A nanobody against a MaoC-like domain

A surface made of strands and loops poses a mixed chemical problem. Its exposed backbone and polar side chains need hydrogen-bond partners to replace the water a binder displaces, while its nonpolar side chains need close cover. Here a nanobody meets such a surface on a MaoC-like domain-containing protein from Paracoccaceae. All structures and outcomes are computed, with a model scoring each interface, and none is measured.

Target sequence: MTLQDGSVLPLIEKTLTPVDLMAYGAATWDWYACHYNDAAARDLGLPAPFVDGQMWGAWFARQLRAHFGPQAFVKAMKLRYHAMCFAGDHVICSGVIGRVQQRNDGHELEVTQQIEKSGTRVATCTSVVLLPKHSALKEGLRT

Starting nanobody: QVQLVESGGGLVQPGRSLRLSCAASGYISSNVLMAWYRQAPGKQRELVASISSLGYTTYADSVKGRFTISRDNGKNTVYLQMNSLKPEDTAVYYCNVNRPGYWGQGTQVTVSS

Numbering is sequential along each chain rather than by an antibody scheme. Residues belong to the nanobody unless identified as the target's.

Initially, N31 in CDR1 hydrogen-bonds to the backbone of target L11, and L33 rests against that leucine. In CDR2, S52, S53 and the backbone of L54 bond to target E13. CDR3 reaches target V8, V96 and E116. Each variant is built on and compared with the incumbent, the best design so far.

The variant L33R+S53T+Y102R scores far below the starting design. No reliable pose emerges, so new contacts cannot be read. Arginines replace the leucine on target L11 and the CDR3 tyrosine on target G6 and V8. Charge may suit these nonpolar contacts poorly, but the mutations cannot be separated.

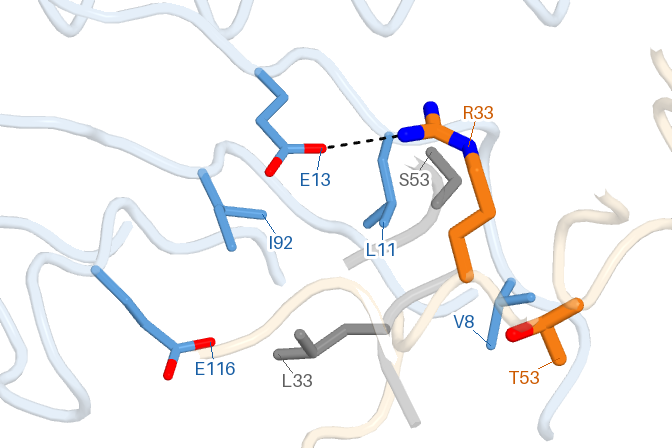
L33R and S53T near target L11 and E13, with old side chains in gray, new ones in orange and target residues in blue. Only one of the repeated predictions is pictured each time, with dashes for its possible hydrogen bonds; the discussion ignores those that don't recur across predictions.

S53T+T58S+R99H scores above the starting design and becomes the incumbent. T53 gives up its hydrogen bond to target E13, H99 lacks the arginine's salt bridge to target E116, and S58 in CDR2 still lies against target S118. Elsewhere, I28 gains contact with target V8 and Y56 bonds to target T15. These gains may outweigh the losses, though no single mutation can be credited.

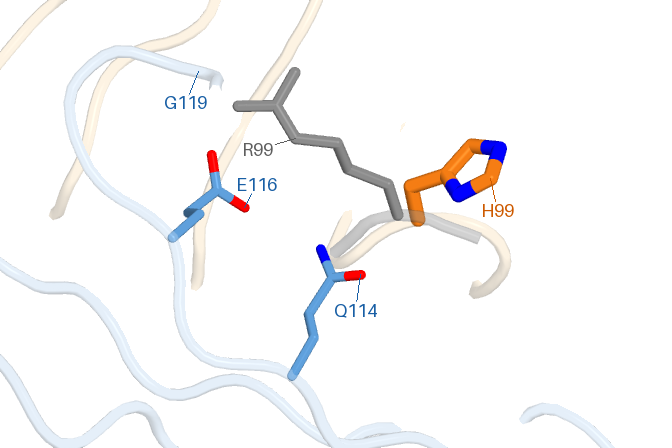
R99H with target Q114, E116 and G119.

With L33E+T53V+L54N, the design falls far below the incumbent and has no dependable pose. Both leucines had nonpolar packing to offer, L33 against target L11 and L54 against target E13. Replacing them with polar groups could be costly, although T53V may also contribute.

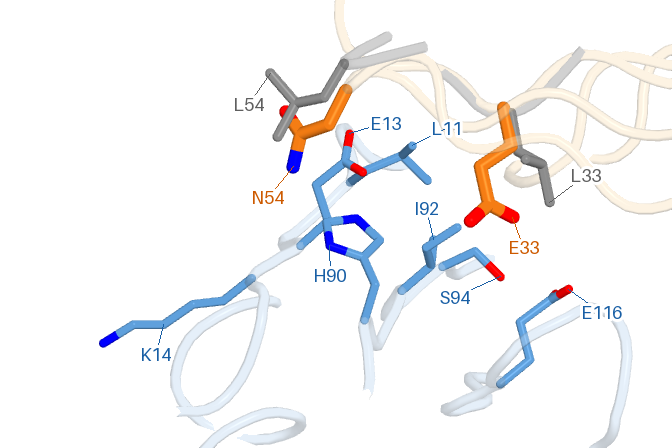
L33E and L54N laid onto the incumbent's pose, near target L11, E13 and E116.

P100F, in CDR3, scores above the incumbent and is carried forward. The proline only grazes target V96, whereas phenylalanine lies against target V96, T112 and Q114. N98 also gains contact with target S94, and H99 bonds to target E116. The broad ring probably covers strand surface that proline cannot reach.

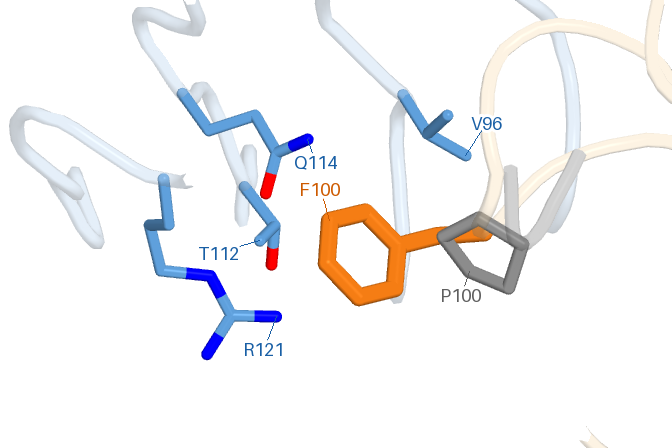
P100F with target V96, T112 and Q114.

The CDR2 combination S52T+T53V+Y56F lands far below the incumbent, and the model cannot place it with confidence. Phenylalanine lacks the hydroxyl with which Y56 can bond to target T15. Threonine adds a methyl where S52 sits between target E13 and I92. Either change might matter, as might the valine.

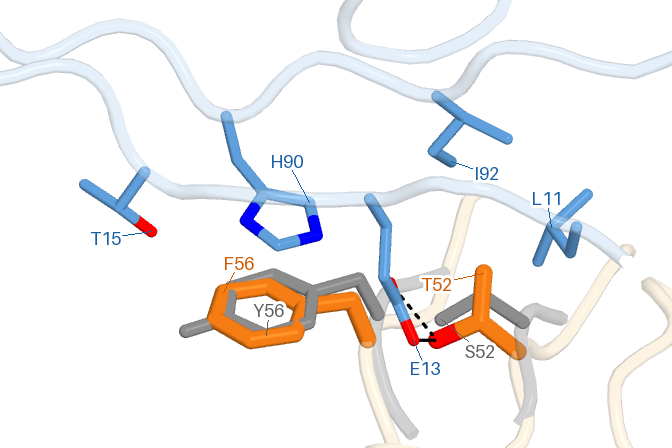
S52T and Y56F with target E13, T15, H90 and I92.

T53F alone scores far below the incumbent and yields no trustworthy pose. T53 makes only glancing contact with target L11 and E13, so lost contacts explain little. Since serine and threonine are both accommodated, a large nonpolar ring may simply not fit beside the target's glutamate.

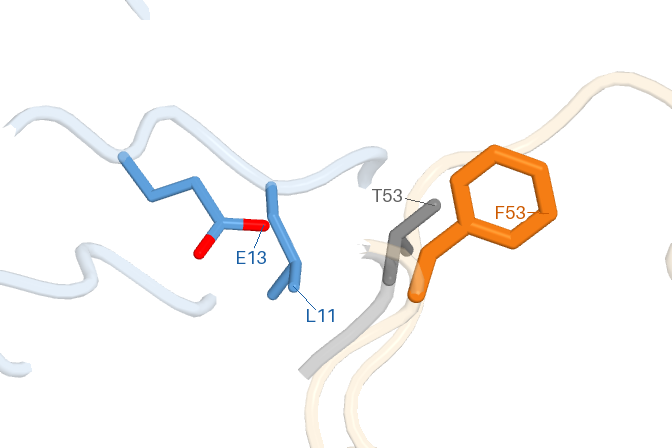
T53F laid onto the incumbent's pose, with target L11 and E13.

N98H, in CDR3, scores below the incumbent. The asparagine packs against target V8 and S94 and bonds to the backbone of target L9 and G95. Histidine keeps the packing and adds target L11, but retains only the bond to target G95. Its bulkier ring may fit less well between these stretches of backbone.

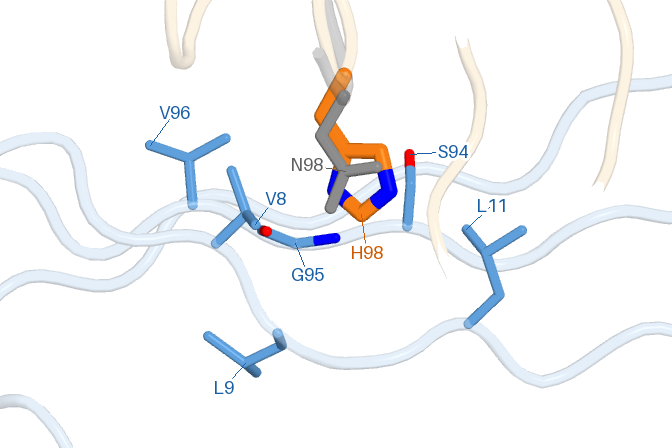
N98H with target V8, L9, L11, S94 and G95.

S52D+Y56F+F100P drops far below the incumbent, with no credible pose. It puts a carboxylate beside target E13, removes the hydroxyl near target T15 and takes the ring off target V96. Repulsion and lost contacts are both plausible causes.

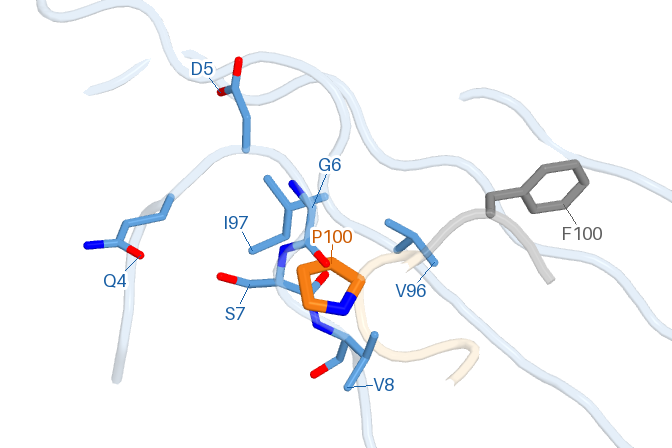
F100P laid onto the incumbent's pose, near target V8 and V96.

In CDR1, V32F scores far below the incumbent. Valine brushes target V8 and L11, while phenylalanine brushes only the latter, and S52 loses contact with target I92. These modest changes do not fully explain so large a fall.

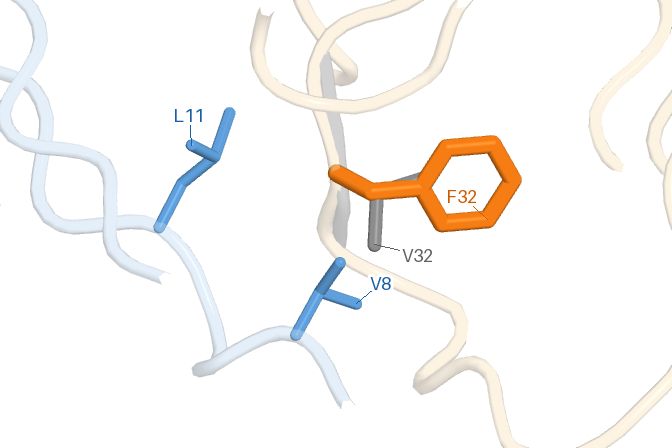
V32F with target V8 and L11.

N31E also comes in far below the incumbent. Glutamate keeps the contact with target P10 and the main-chain pairing with target L11, but loses the packing on that leucine and the second hydrogen bond to its backbone. The pose shifts, separating F100 from target T112 and Y102 from target S7 and V8. Unlike an amide, a carboxylate cannot donate a hydrogen bond, which may account for the disturbance.

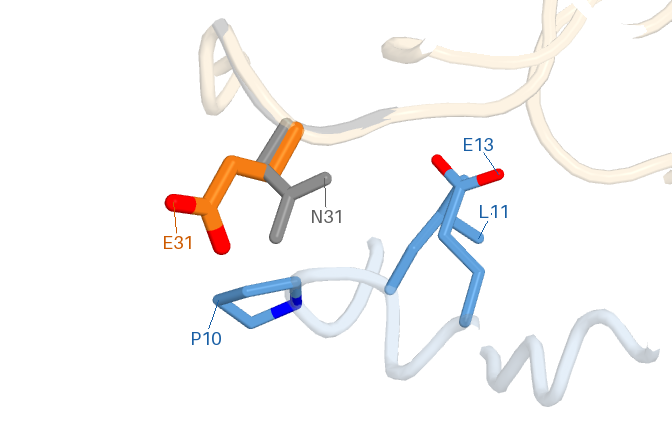
N31E with target P10, L11 and E13.

For N31I+S58T+Y102L, the score is far below the incumbent's. Isoleucine preserves the packing on target P10 and L11 and the main-chain pairing, but not the second bond. T58 gains a bond to the backbone of target G119, while L102 surrenders nearly all the tyrosine's contact with target G6, S7 and V8. The missing amide at 31 is again a suspect, though it is not isolated here.

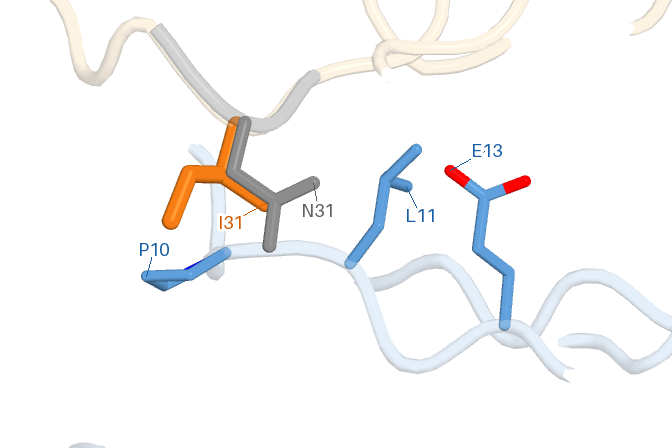
N31I with target P10, L11 and E13.

N31T scores far below the incumbent, leaving the pose uncertain. Threonine can donate a hydrogen bond, but it is shorter and branches next to the main chain. Reaching the backbone of target L11 appears to require asparagine's geometry as well as its polarity.

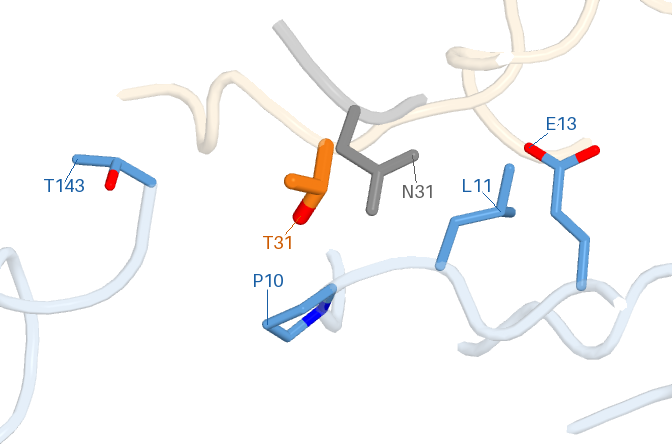
N31T with target P10, L11 and E13.

The CDR3 variant N98S+F100Y+Y102F scores about level with the incumbent, which stays. S98 loses both bonds to the target backbone, Y100 packs against target L3 and V96, and F102 merely grazes target M1. V32 gains packing on target V8. The bonds at 98 thus seem dispensable in this setting, perhaps because new packing compensates and serine, unlike histidine, takes little room.

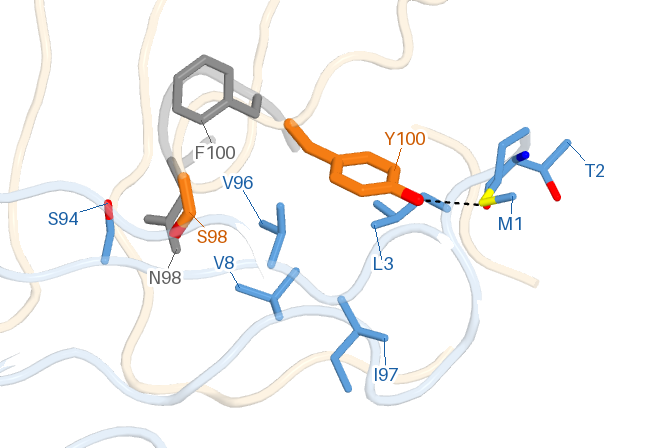
F100Y and N98S with target L3, V8, S94 and V96.

S52R+Y56Q+F100Y scores far below the incumbent and finds no convincing pose. Tyrosine at 100 was tolerated in the previous combination, so suspicion falls on CDR2. Arginine may be too large for the serine's place by target E13 and I92, despite its complementary charge, and glutamine removes the ring against target H90.

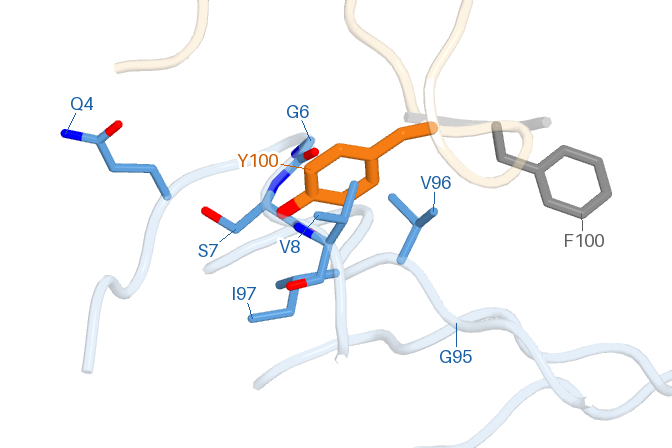
F100Y laid onto the incumbent's pose, near target V8 and V96.

N31W+Y56D+N98W ends up far below the incumbent, without a reliable pose. Large indoles replace both asparagines that bond to the target backbone, and aspartate replaces the ring on target H90. Crowding is likely, but blame cannot be divided.

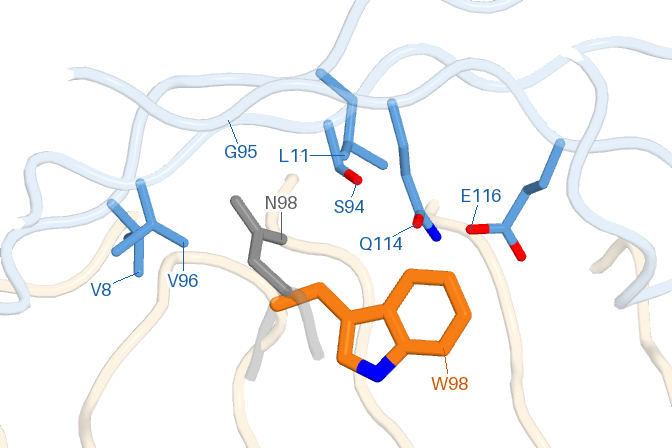
N98W laid onto the incumbent's pose, with target V8, L11, S94 and G95.

On its own, S52V scores far below the incumbent, and its placement is uncertain. Valine could in principle pack against target I92, but it cannot bond to target E13. Together with the threonine, aspartate and arginine combinations, this suggests a need for a hydroxyl on a very small side chain.

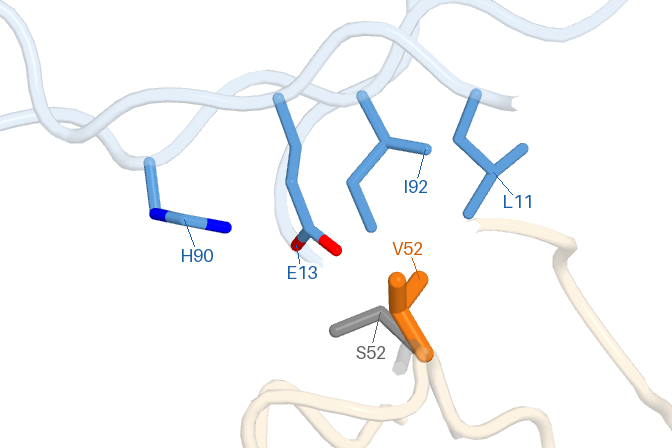
S52V laid onto the incumbent's pose, with target E13 and I92.

L54R+G101H+Y102N scores above the incumbent and replaces it. R54 keeps the leucine's backbone bond and packing with target E13, with no salt bridge evident. In CDR3, H101 lightly touches target V96, I97 and G98, N102 leaves target G6, S7 and V8, and F100 loses target T112. Meanwhile the nanobody's N-terminal framework engages: Q1 packs against target T2, and V2 and L4 form main-chain bonds with target L3 and M1, respectively. This strand-like pairing plausibly explains the gain, though the mutation responsible is unknown.

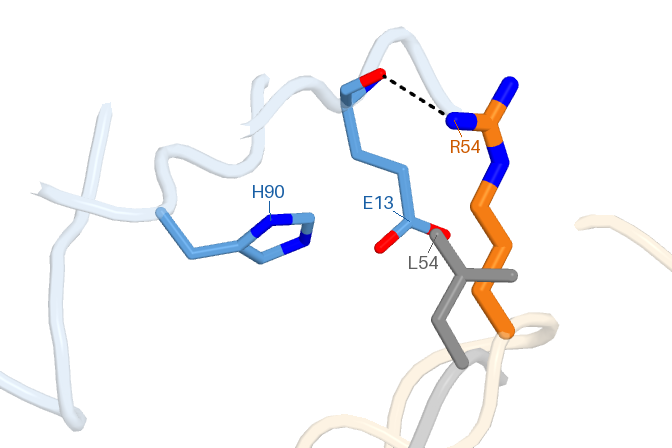
L54R with target E13 and H90.

This design, carrying S53T+L54R+T58S+R99H+P100F+G101H+Y102N, is the best overall. It scores far above the start, and its interface is predicted with confidence.

Final nanobody: QVQLVESGGGLVQPGRSLRLSCAASGYISSNVLMAWYRQAPGKQRELVASISTRGYTSYADSVKGRFTISRDNGKNTVYLQMNSLKPEDTAVYYCNVNHFHNWGQGTQVTVSS

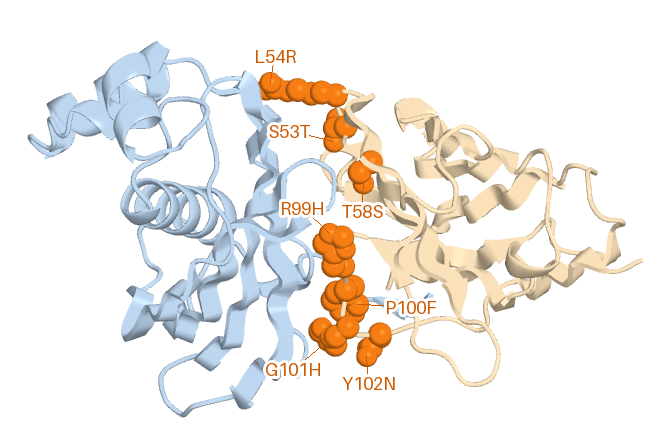
The whole final complex, with the target in pale blue, the nanobody in pale orange and side chains that differ from the start as orange spheres.

For this target, the predictions favor asparagine at 31 to bond with the backbone of target L11, serine at 52 to meet target E13, and an aromatic ring at 100, where phenylalanine finally covers target M1, L3, S7, V8 and V96. They also favor small side chains at 32 and 53, and asparagine over histidine at 98. The best model has H99 bonding to target Q114 and E116, and the two N-termini paired through their backbones. L33 on target L11 and Y56 on target H90 seem worth keeping, although they were changed only in combinations, while 54, 58 and 102 allow some variation. The changes to avoid, by these predictions, are replacing N31 or S52, putting a bulky ring at 32 or 53 and, less certainly, introducing charge at 33.